# A nanobody on the helical face of a Streptomyces DUF6415 protein

The surface covered by this nanobody was largely helical, with hydrophobic side chains and exposed glycines bordered by charged residues, notably arginines. It belonged to a DUF6415 family natural product biosynthesis protein from an unclassified Streptomyces.

Target sequence: MQGTHRPPSVATVDLLTIRRAARHLVRPDDGPEALPPSAAELDQLMLQIPAHLGVLMSEVQRLAERFGEDSILGYGALVTVDGARKRLDVDPGPELLQRVVHARRLARSLQLLARYYEVLS

Starting nanobody: EVQLQASGGGLVRPGGSLRLSCAASGFTDEFPVLMWVRQAPGKGLEWVSAIFDDDDTTSYADSVKGRFTISRDNAKNTLYLQMNSLKPEDTAVYYCAKLTIGPDGKARIYWGQGTQVTVSS

Predicted complex (target, then binder):
């Protein structure tokens, strides 16, 4: 029998890809801001990170809504989604360091939302 | 074990103000979400406000926006809720909570006894 085919976009978030993108900005071994990425590296990451955030924000919100109105975990997930949205709405200054700080904040939201996705799934 | 206890409640008239405090240790945990939640008589928990520890991004429930302000003082390890223009529907027990999700994928929720706020003539 051929295997059952599942649509990937409906049931599964690609956490490996998402975590890899975030790790480029929040590396465990380098400490914060020891060496910022180049402008070219940052531009490449910023092609990916907002789309990844949009996917996780949507999925975490959907999953959190299953937890009922008395759930601190559900509320925490929803406010984390709201926090990510507010970070996305920030227009950073034009300087590379300002853009790096903005991108690192987005990457931290991405990491946290990935953790919520796993907990809520 | 981290314990968060809210204080500063009391009886106030409509239009009055109160400032709630929440003393806690461990605000420097990775990605904590610090929250105020409340429970009105005979009702479930209602989320009020949240602040992210790492960049002070704040969120508010629509019912309190413009009247309540969340803040924190890292030197005192204290979370605050300034409540202005209080209304009878703000009557509730108010709790502070901390939610973390570690890299192990486990959620940890810390909270304790709340403080009573009564808004009445």
């Amino acid at each position: 029998m051929q295997g059952t085919h599942r649509p990937p976009s409906v049931a599964t978030v690609d956490l490996l890809t998402i975590r890899r993108a975030a790790r480029h900005l929040v590396r465990p071994d380098d400490g914060p801001e020891a060496l910022p990425p180049s402008a070219a590296e940052l531009d490449q990451l910023m092609l990916q990170i907002p789309a990844h955030l949009g996917v996780l924000m949507s999925e975490v919100q959907r999953l959190a809504e299953r937890f009922g109105e008395d759930s601190i975990l559900g509320y925490g997930a929803l406010v984390t989604v709201d926090g990510a949205r507010k970070r996305l709405d920030v227009d950073p200054g034009p300087e590379l360091l300002q853009r790096v700080v903005h991108a690192r904040r987005l990457a931290r939201s991405l990491q946290l939302l990935a953790r919520y996705y796993e907990v809520l799934s | 074990e981290v314990q968060l206890q809210a204080s500063g409640g009391g009886l106030v008239r409509p239009g009055g103000s109160l400032r709630l405090s929440c003393a806690a240790s461990g605000f420097t945990d990775e990605f904590p979400v610090l929250m105020w939640v409340r429970q009105a008589p005979g009702k479930g928990l209602e989320w009020v406000s949240a602040i992210f520890d790492d960049d002070d991004t704040t969120s508010y429930a629509d019912s309190v926006k413009g009247r309540f302000t969340i803040s924190r003082d890292n030197a005192k390890n204290t979370l605050y809720l300034q409540m202005n223009s209080l209304k009878p529907e703000d009557t509730a027990v108010y709790y502070c909570a901390k939610l973390t999700i570690g890299p192990d994928g486990k959620a940890r929720i810390y909270w304790g006894q709340g403080t009573q706020v009564t808004v009445s003539s």

Nanobody numbering is sequential along the chain. Initially, its CDR2 covered the target from Val79 to Arg87, CDR1 reached Arg108, Leu112 and Arg115, and CDR3 lay across Leu73 and Tyr116. All structures were modelled, so every effect on binding should be read as a prediction.

## F31D

F31D left the modelled interface essentially unchanged from the start. In CDR1, Phe31 had rested against target Arg108 and Leu112, whereas aspartate only grazed Leu112 and Arg115, and neighbouring Glu30 lost its salt bridge. Those contacts appeared dispensable, but the mutation was not kept.

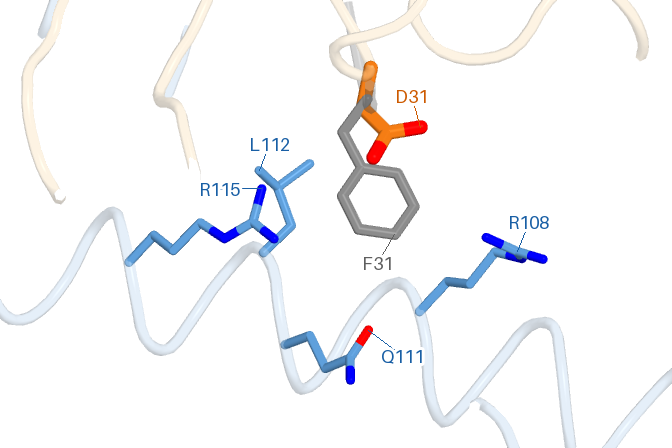
F31D beside target Arg108, Leu112 and Arg115, with the old side chain gray, the new one orange and target residues blue. Each close-up shows one of several predicted models, with close polar atoms joined by dashes; the description keeps to bonds found in a majority of the models.

## E30L, T57Q, L99F and I101Q

Together, E30L, T57Q, L99F and I101Q were predicted to destabilize the complex severely. No reliable pose emerged. Removing the charge paired with target Arg115 and disturbing CDR3's hydrophobic contacts with Tyr116 were possible causes.

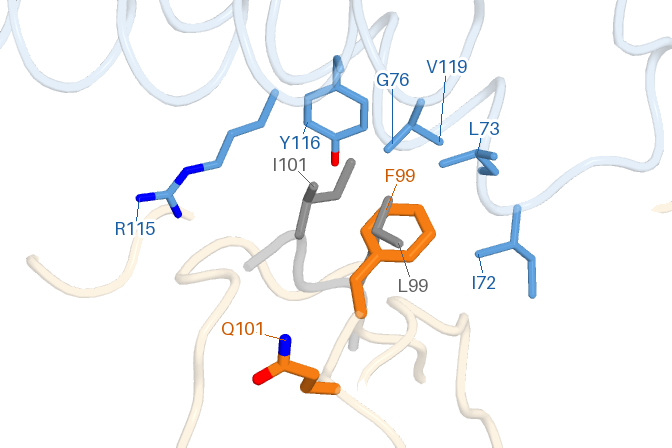
L99F and I101Q, laid onto the earlier pose, near target Leu73, Arg115 and Tyr116.

## V33L and G102T

The modelled interface improved with V33L and G102T, and this candidate became the current lead. In CDR1, Val33 had scarcely reached the target, while leucine settled against Gly76 and Val79, plausibly filling the space above the glycine. CDR3 position 102 only brushed target Arg115 before and after, though neither mutation was tested alone.

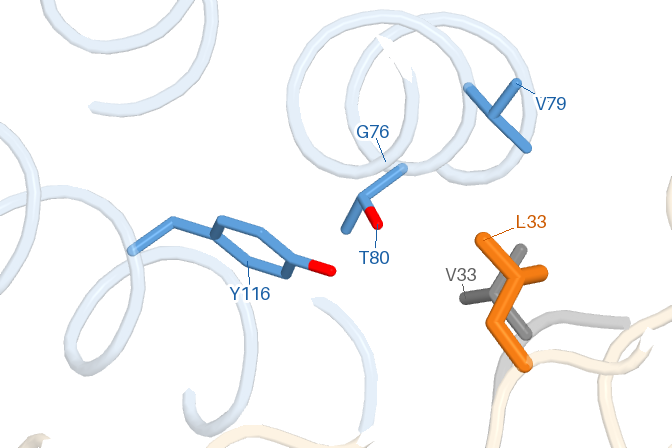
V33L with target Gly76, Val79, Thr80 and Tyr116.

## F31Q, L33F, D54F and T57L

F31Q, L33F, D54F and T57L were predicted to stabilize the complex, and all were carried forward. In CDR2, Phe54 exchanged aspartate's salt bridges for packing against target Arg87, Arg105 and Arg108. Leu57 likewise replaced a hydrogen bond to Arg87 with packing. Arginine offers a flat face and an aliphatic stem, which may explain why nonpolar partners suited it. Binder Gln31 made no lasting contact, and Phe33 kept leucine's partners. No single mutation could be credited.

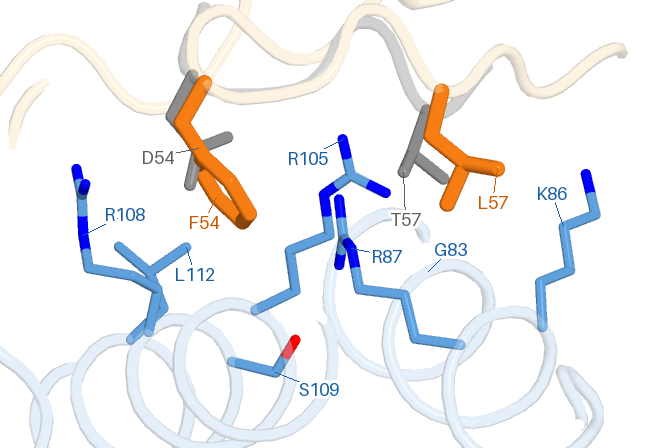
D54F and T57L among target Lys86, Arg87, Arg105 and Arg108.

## G105S

G105S made no appreciable difference to predicted stability and was set aside. The CDR3 glycine had skimmed target Val119, while serine hydrogen-bonded to Glu118. Such a peripheral bond may merely replace one with water.

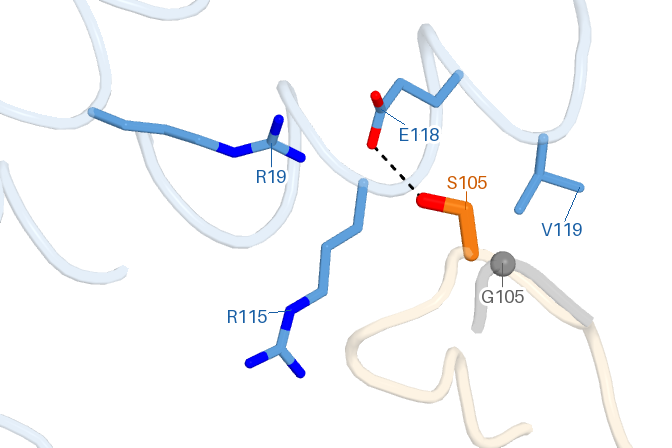
G105S near target Glu118 and Val119.

## A50Y and F52I

With A50Y and F52I, the modelled interface deteriorated sharply. Both original CDR2 residues had touched target Val79, but the candidate could not be placed with confidence. Tyrosine may have crowded a space suited to alanine, while isoleucine lacked the ring's breadth.

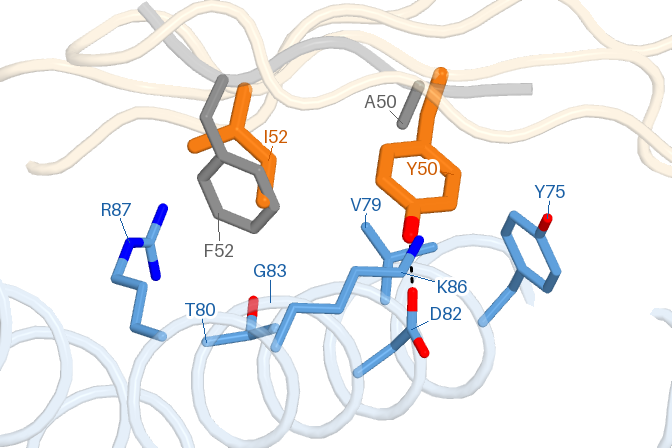
A50Y and F52I around target Tyr75, Val79 and Gly83.

## L57W

L57W alone was predicted to destabilize the complex greatly. Leucine had lain against target Gly83, Lys86 and Arg87; tryptophan traded Arg87 for Asp82. Farther away, framework Leu45 lost its backbone hydrogen bond to target Tyr75, suggesting that the bulky indole shifted the nanobody.

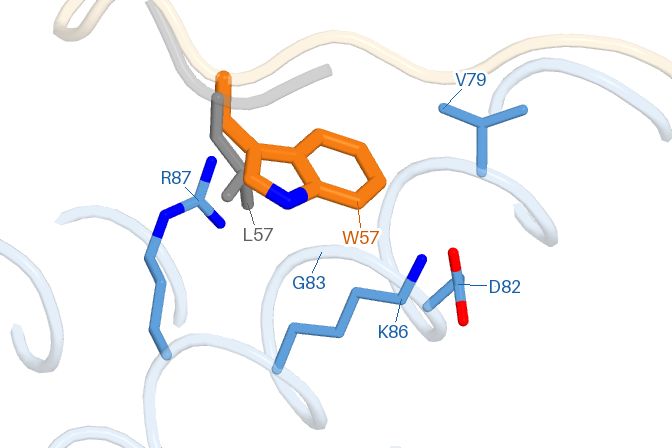
L57W with target Asp82, Gly83, Lys86 and Arg87.

## D55S and A107P

A large deterioration of the modelled interface followed D55S and A107P. Serine gave up Asp55's salt bridge to target Arg87, which also lost contact with binder Phe52 and Phe54. The aspartate may have positioned that arginine for both rings. In CDR3, Pro107 kept target Leu73 and added Val119, but its rigid backbone could also have contributed.

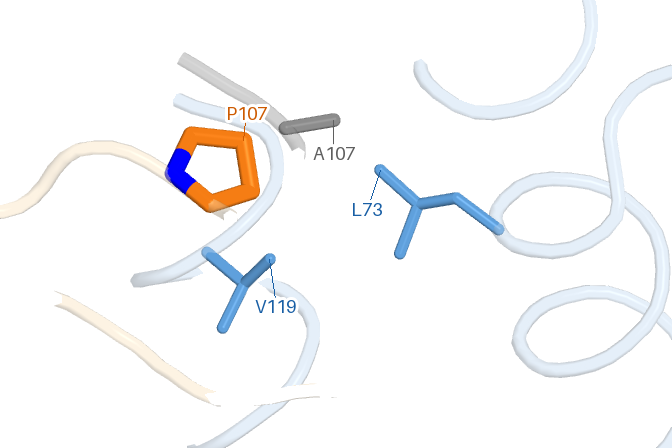
A107P near target Leu73 and Val119, with the old binder laid onto the new pose.

## E30L, P32S, F52I and L57T

The candidate carrying E30L, P32S, F52I and L57T was predicted to form a far less stable complex. Ile52 retained target Val79 but lost Gly83 and Arg87, Ser32 released Leu112, and Thr57 substituted a hydrogen bond for leucine's packing. Position 30 had little contact to lose. Reduced nonpolar coverage was a likely cause.

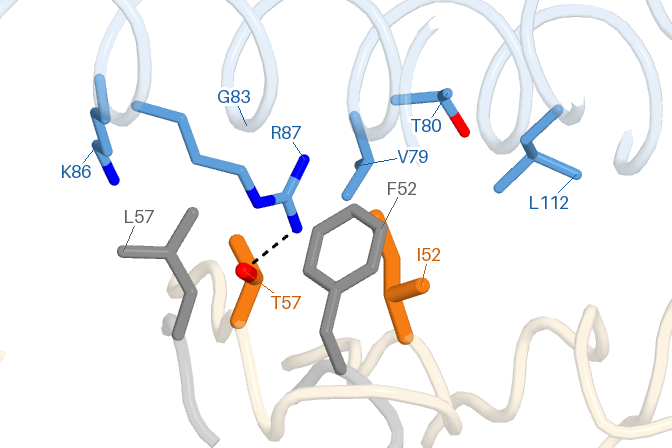
F52I and L57T alongside target Val79, Gly83, Lys86 and Arg87.

## D29S, F33L, D55E and A107L

The modelled interface deteriorated under D29S, F33L, D55E and A107L. The longer Glu55 paired with target Arg105 instead of Arg87, and position 107 moved from target Leu73 to Tyr116 and Val119. Either rearrangement might have been costly, since position 33 kept its partners and position 29 remained unengaged.

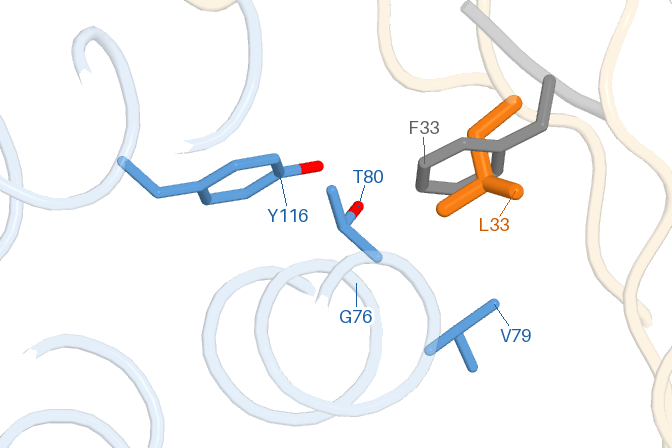
F33L facing target Gly76, Val79 and Thr80.

## F33L

On its own, F33L was predicted to stabilize the complex, and it entered the current lead. Leucine covered target Gly76 and Val79 as phenylalanine had, but binder Phe52 regained Thr80 and Ile101 recovered its backbone hydrogen bond to Arg115. The smaller side chain probably let its neighbours seat more closely. This also pointed to the other mutations in the preceding candidate as the source of its decline.

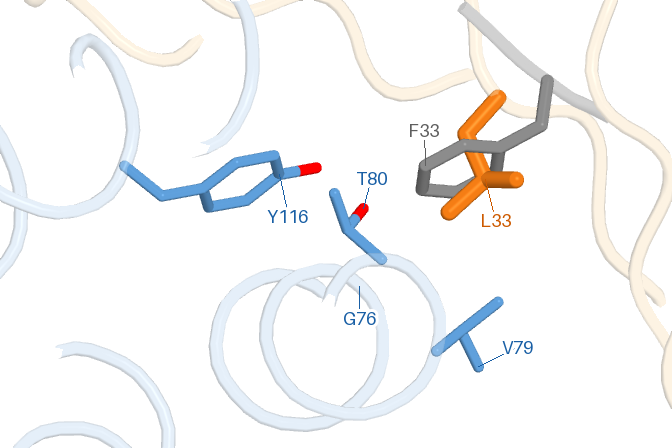
F33L with target Gly76, Val79, Thr80 and Tyr116.

## L33W, F54W, L99W and P103E

L33W, F54W, L99W and P103E made the modelled interface much worse. Despite their size, the tryptophans engaged less: Trp33 made only glancing contacts, Trp54 lost target Arg105 and Leu112, and Trp99 lost Leu73 and Gly76. Glu103 abandoned proline's contact with Arg115. The indoles probably fitted these sites poorly.

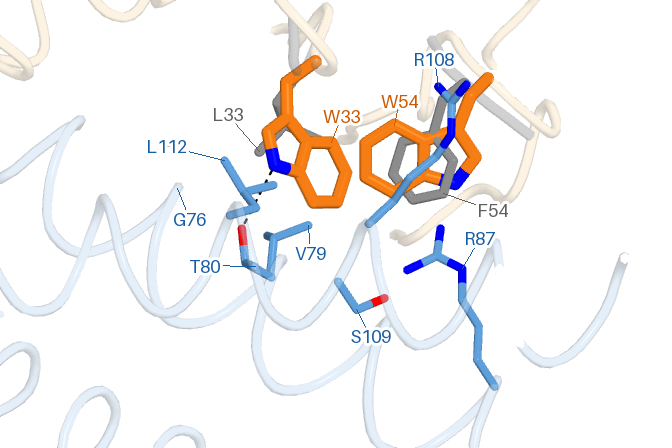
L33W and F54W near target Gly76, Val79, Arg87 and Arg108.

## L99P and T102I

Predicted stability held roughly level with L99P and T102I, which were not retained. Pro99 touched target Ile72 in place of Leu73, Gly76 and Tyr116, and Ile102 made no persistent contact. New packing elsewhere, including binder Ile109 against Leu73, may have compensated.

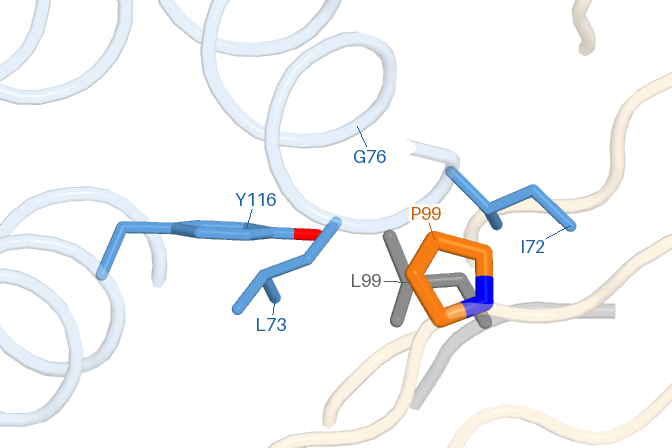
L99P among target Ile72, Leu73, Gly76 and Tyr116.

## I101V

I101V was about neutral for the modelled interface, so the current lead stood. The shorter CDR3 side chain lost target Val119 but preserved packing with Arg115 and Tyr116, and the backbone hydrogen bond survived. Reaching Val119 apparently mattered little.

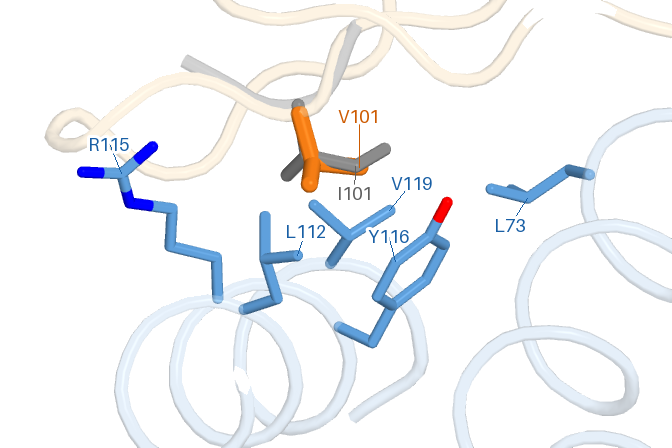
I101V beside target Arg115, Tyr116 and Val119.

## F52I and L99F

Strong destabilization of the complex was predicted for F52I with L99F. Ile52 hardly met the helix that phenylalanine had covered, Phe99 lost target Gly76, and framework Leu45 lost both backbone hydrogen bonds. Every candidate containing F52I fared badly, suggesting a need for the ring, although that mutation was never isolated.

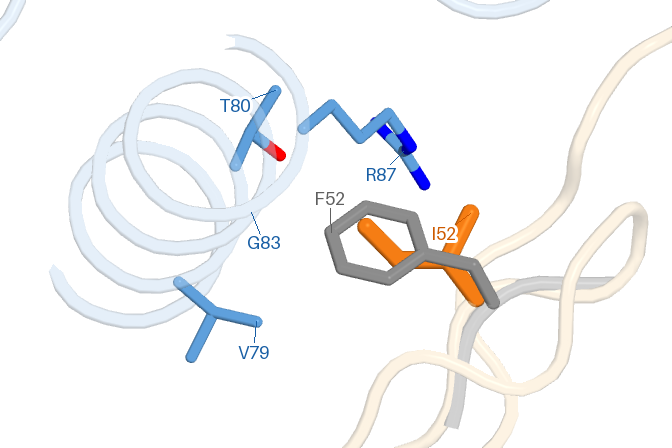
F52I over target Val79, Thr80, Gly83 and Arg87.

## The resulting design and the target's preferences

The best design was the candidate made by F33L alone. It differed from the start by F31Q, V33L, D54F, T57L and G102T, and its confidently modelled interface was greatly improved.

Final nanobody: EVQLQASGGGLVRPGGSLRLSCAASGFTDEQPLLMWVRQAPGKGLEWVSAIFDFDDLTSYADSVKGRFTISRDNAKNTLYLQMNSLKPEDTAVYYCAKLTITPDGKARIYWGQGTQVTVSS

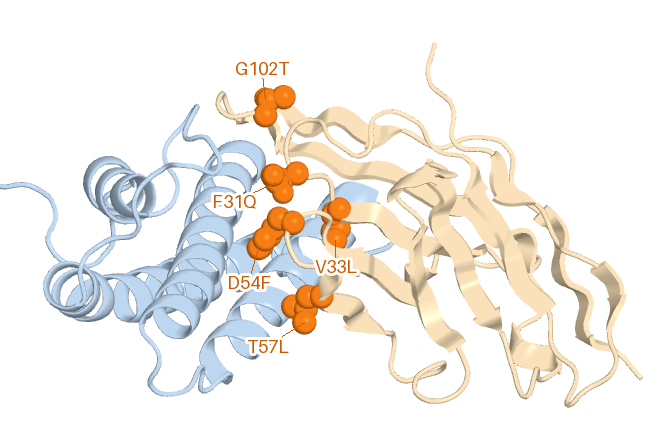
The final complex, with the target pale blue, the binder pale orange and side chains that differ from the start as orange spheres.

The predictions favored closely fitted nonpolar side chains along the target helix from Gly76 to Arg87: leucine at binder positions 33 and 57, and probably alanine at 50 and phenylalanine at 52. At the arginine border they favored Phe54 beside Asp55, combining packing with a salt bridge, although that evidence came from grouped mutations. Framework Leu45 and Trp47 and CDR3 Leu99 and Ile101 supplied further contacts, with some tolerance for smaller residues at 99 and 101.

The models disfavored excess bulk, most clearly tryptophan at 57 and, less severely, phenylalanine at 33. Combinations that removed Phe52 or Asp55 were consistently predicted to destabilize the complex, and an extra hydrogen bond at the edge brought no evident gain.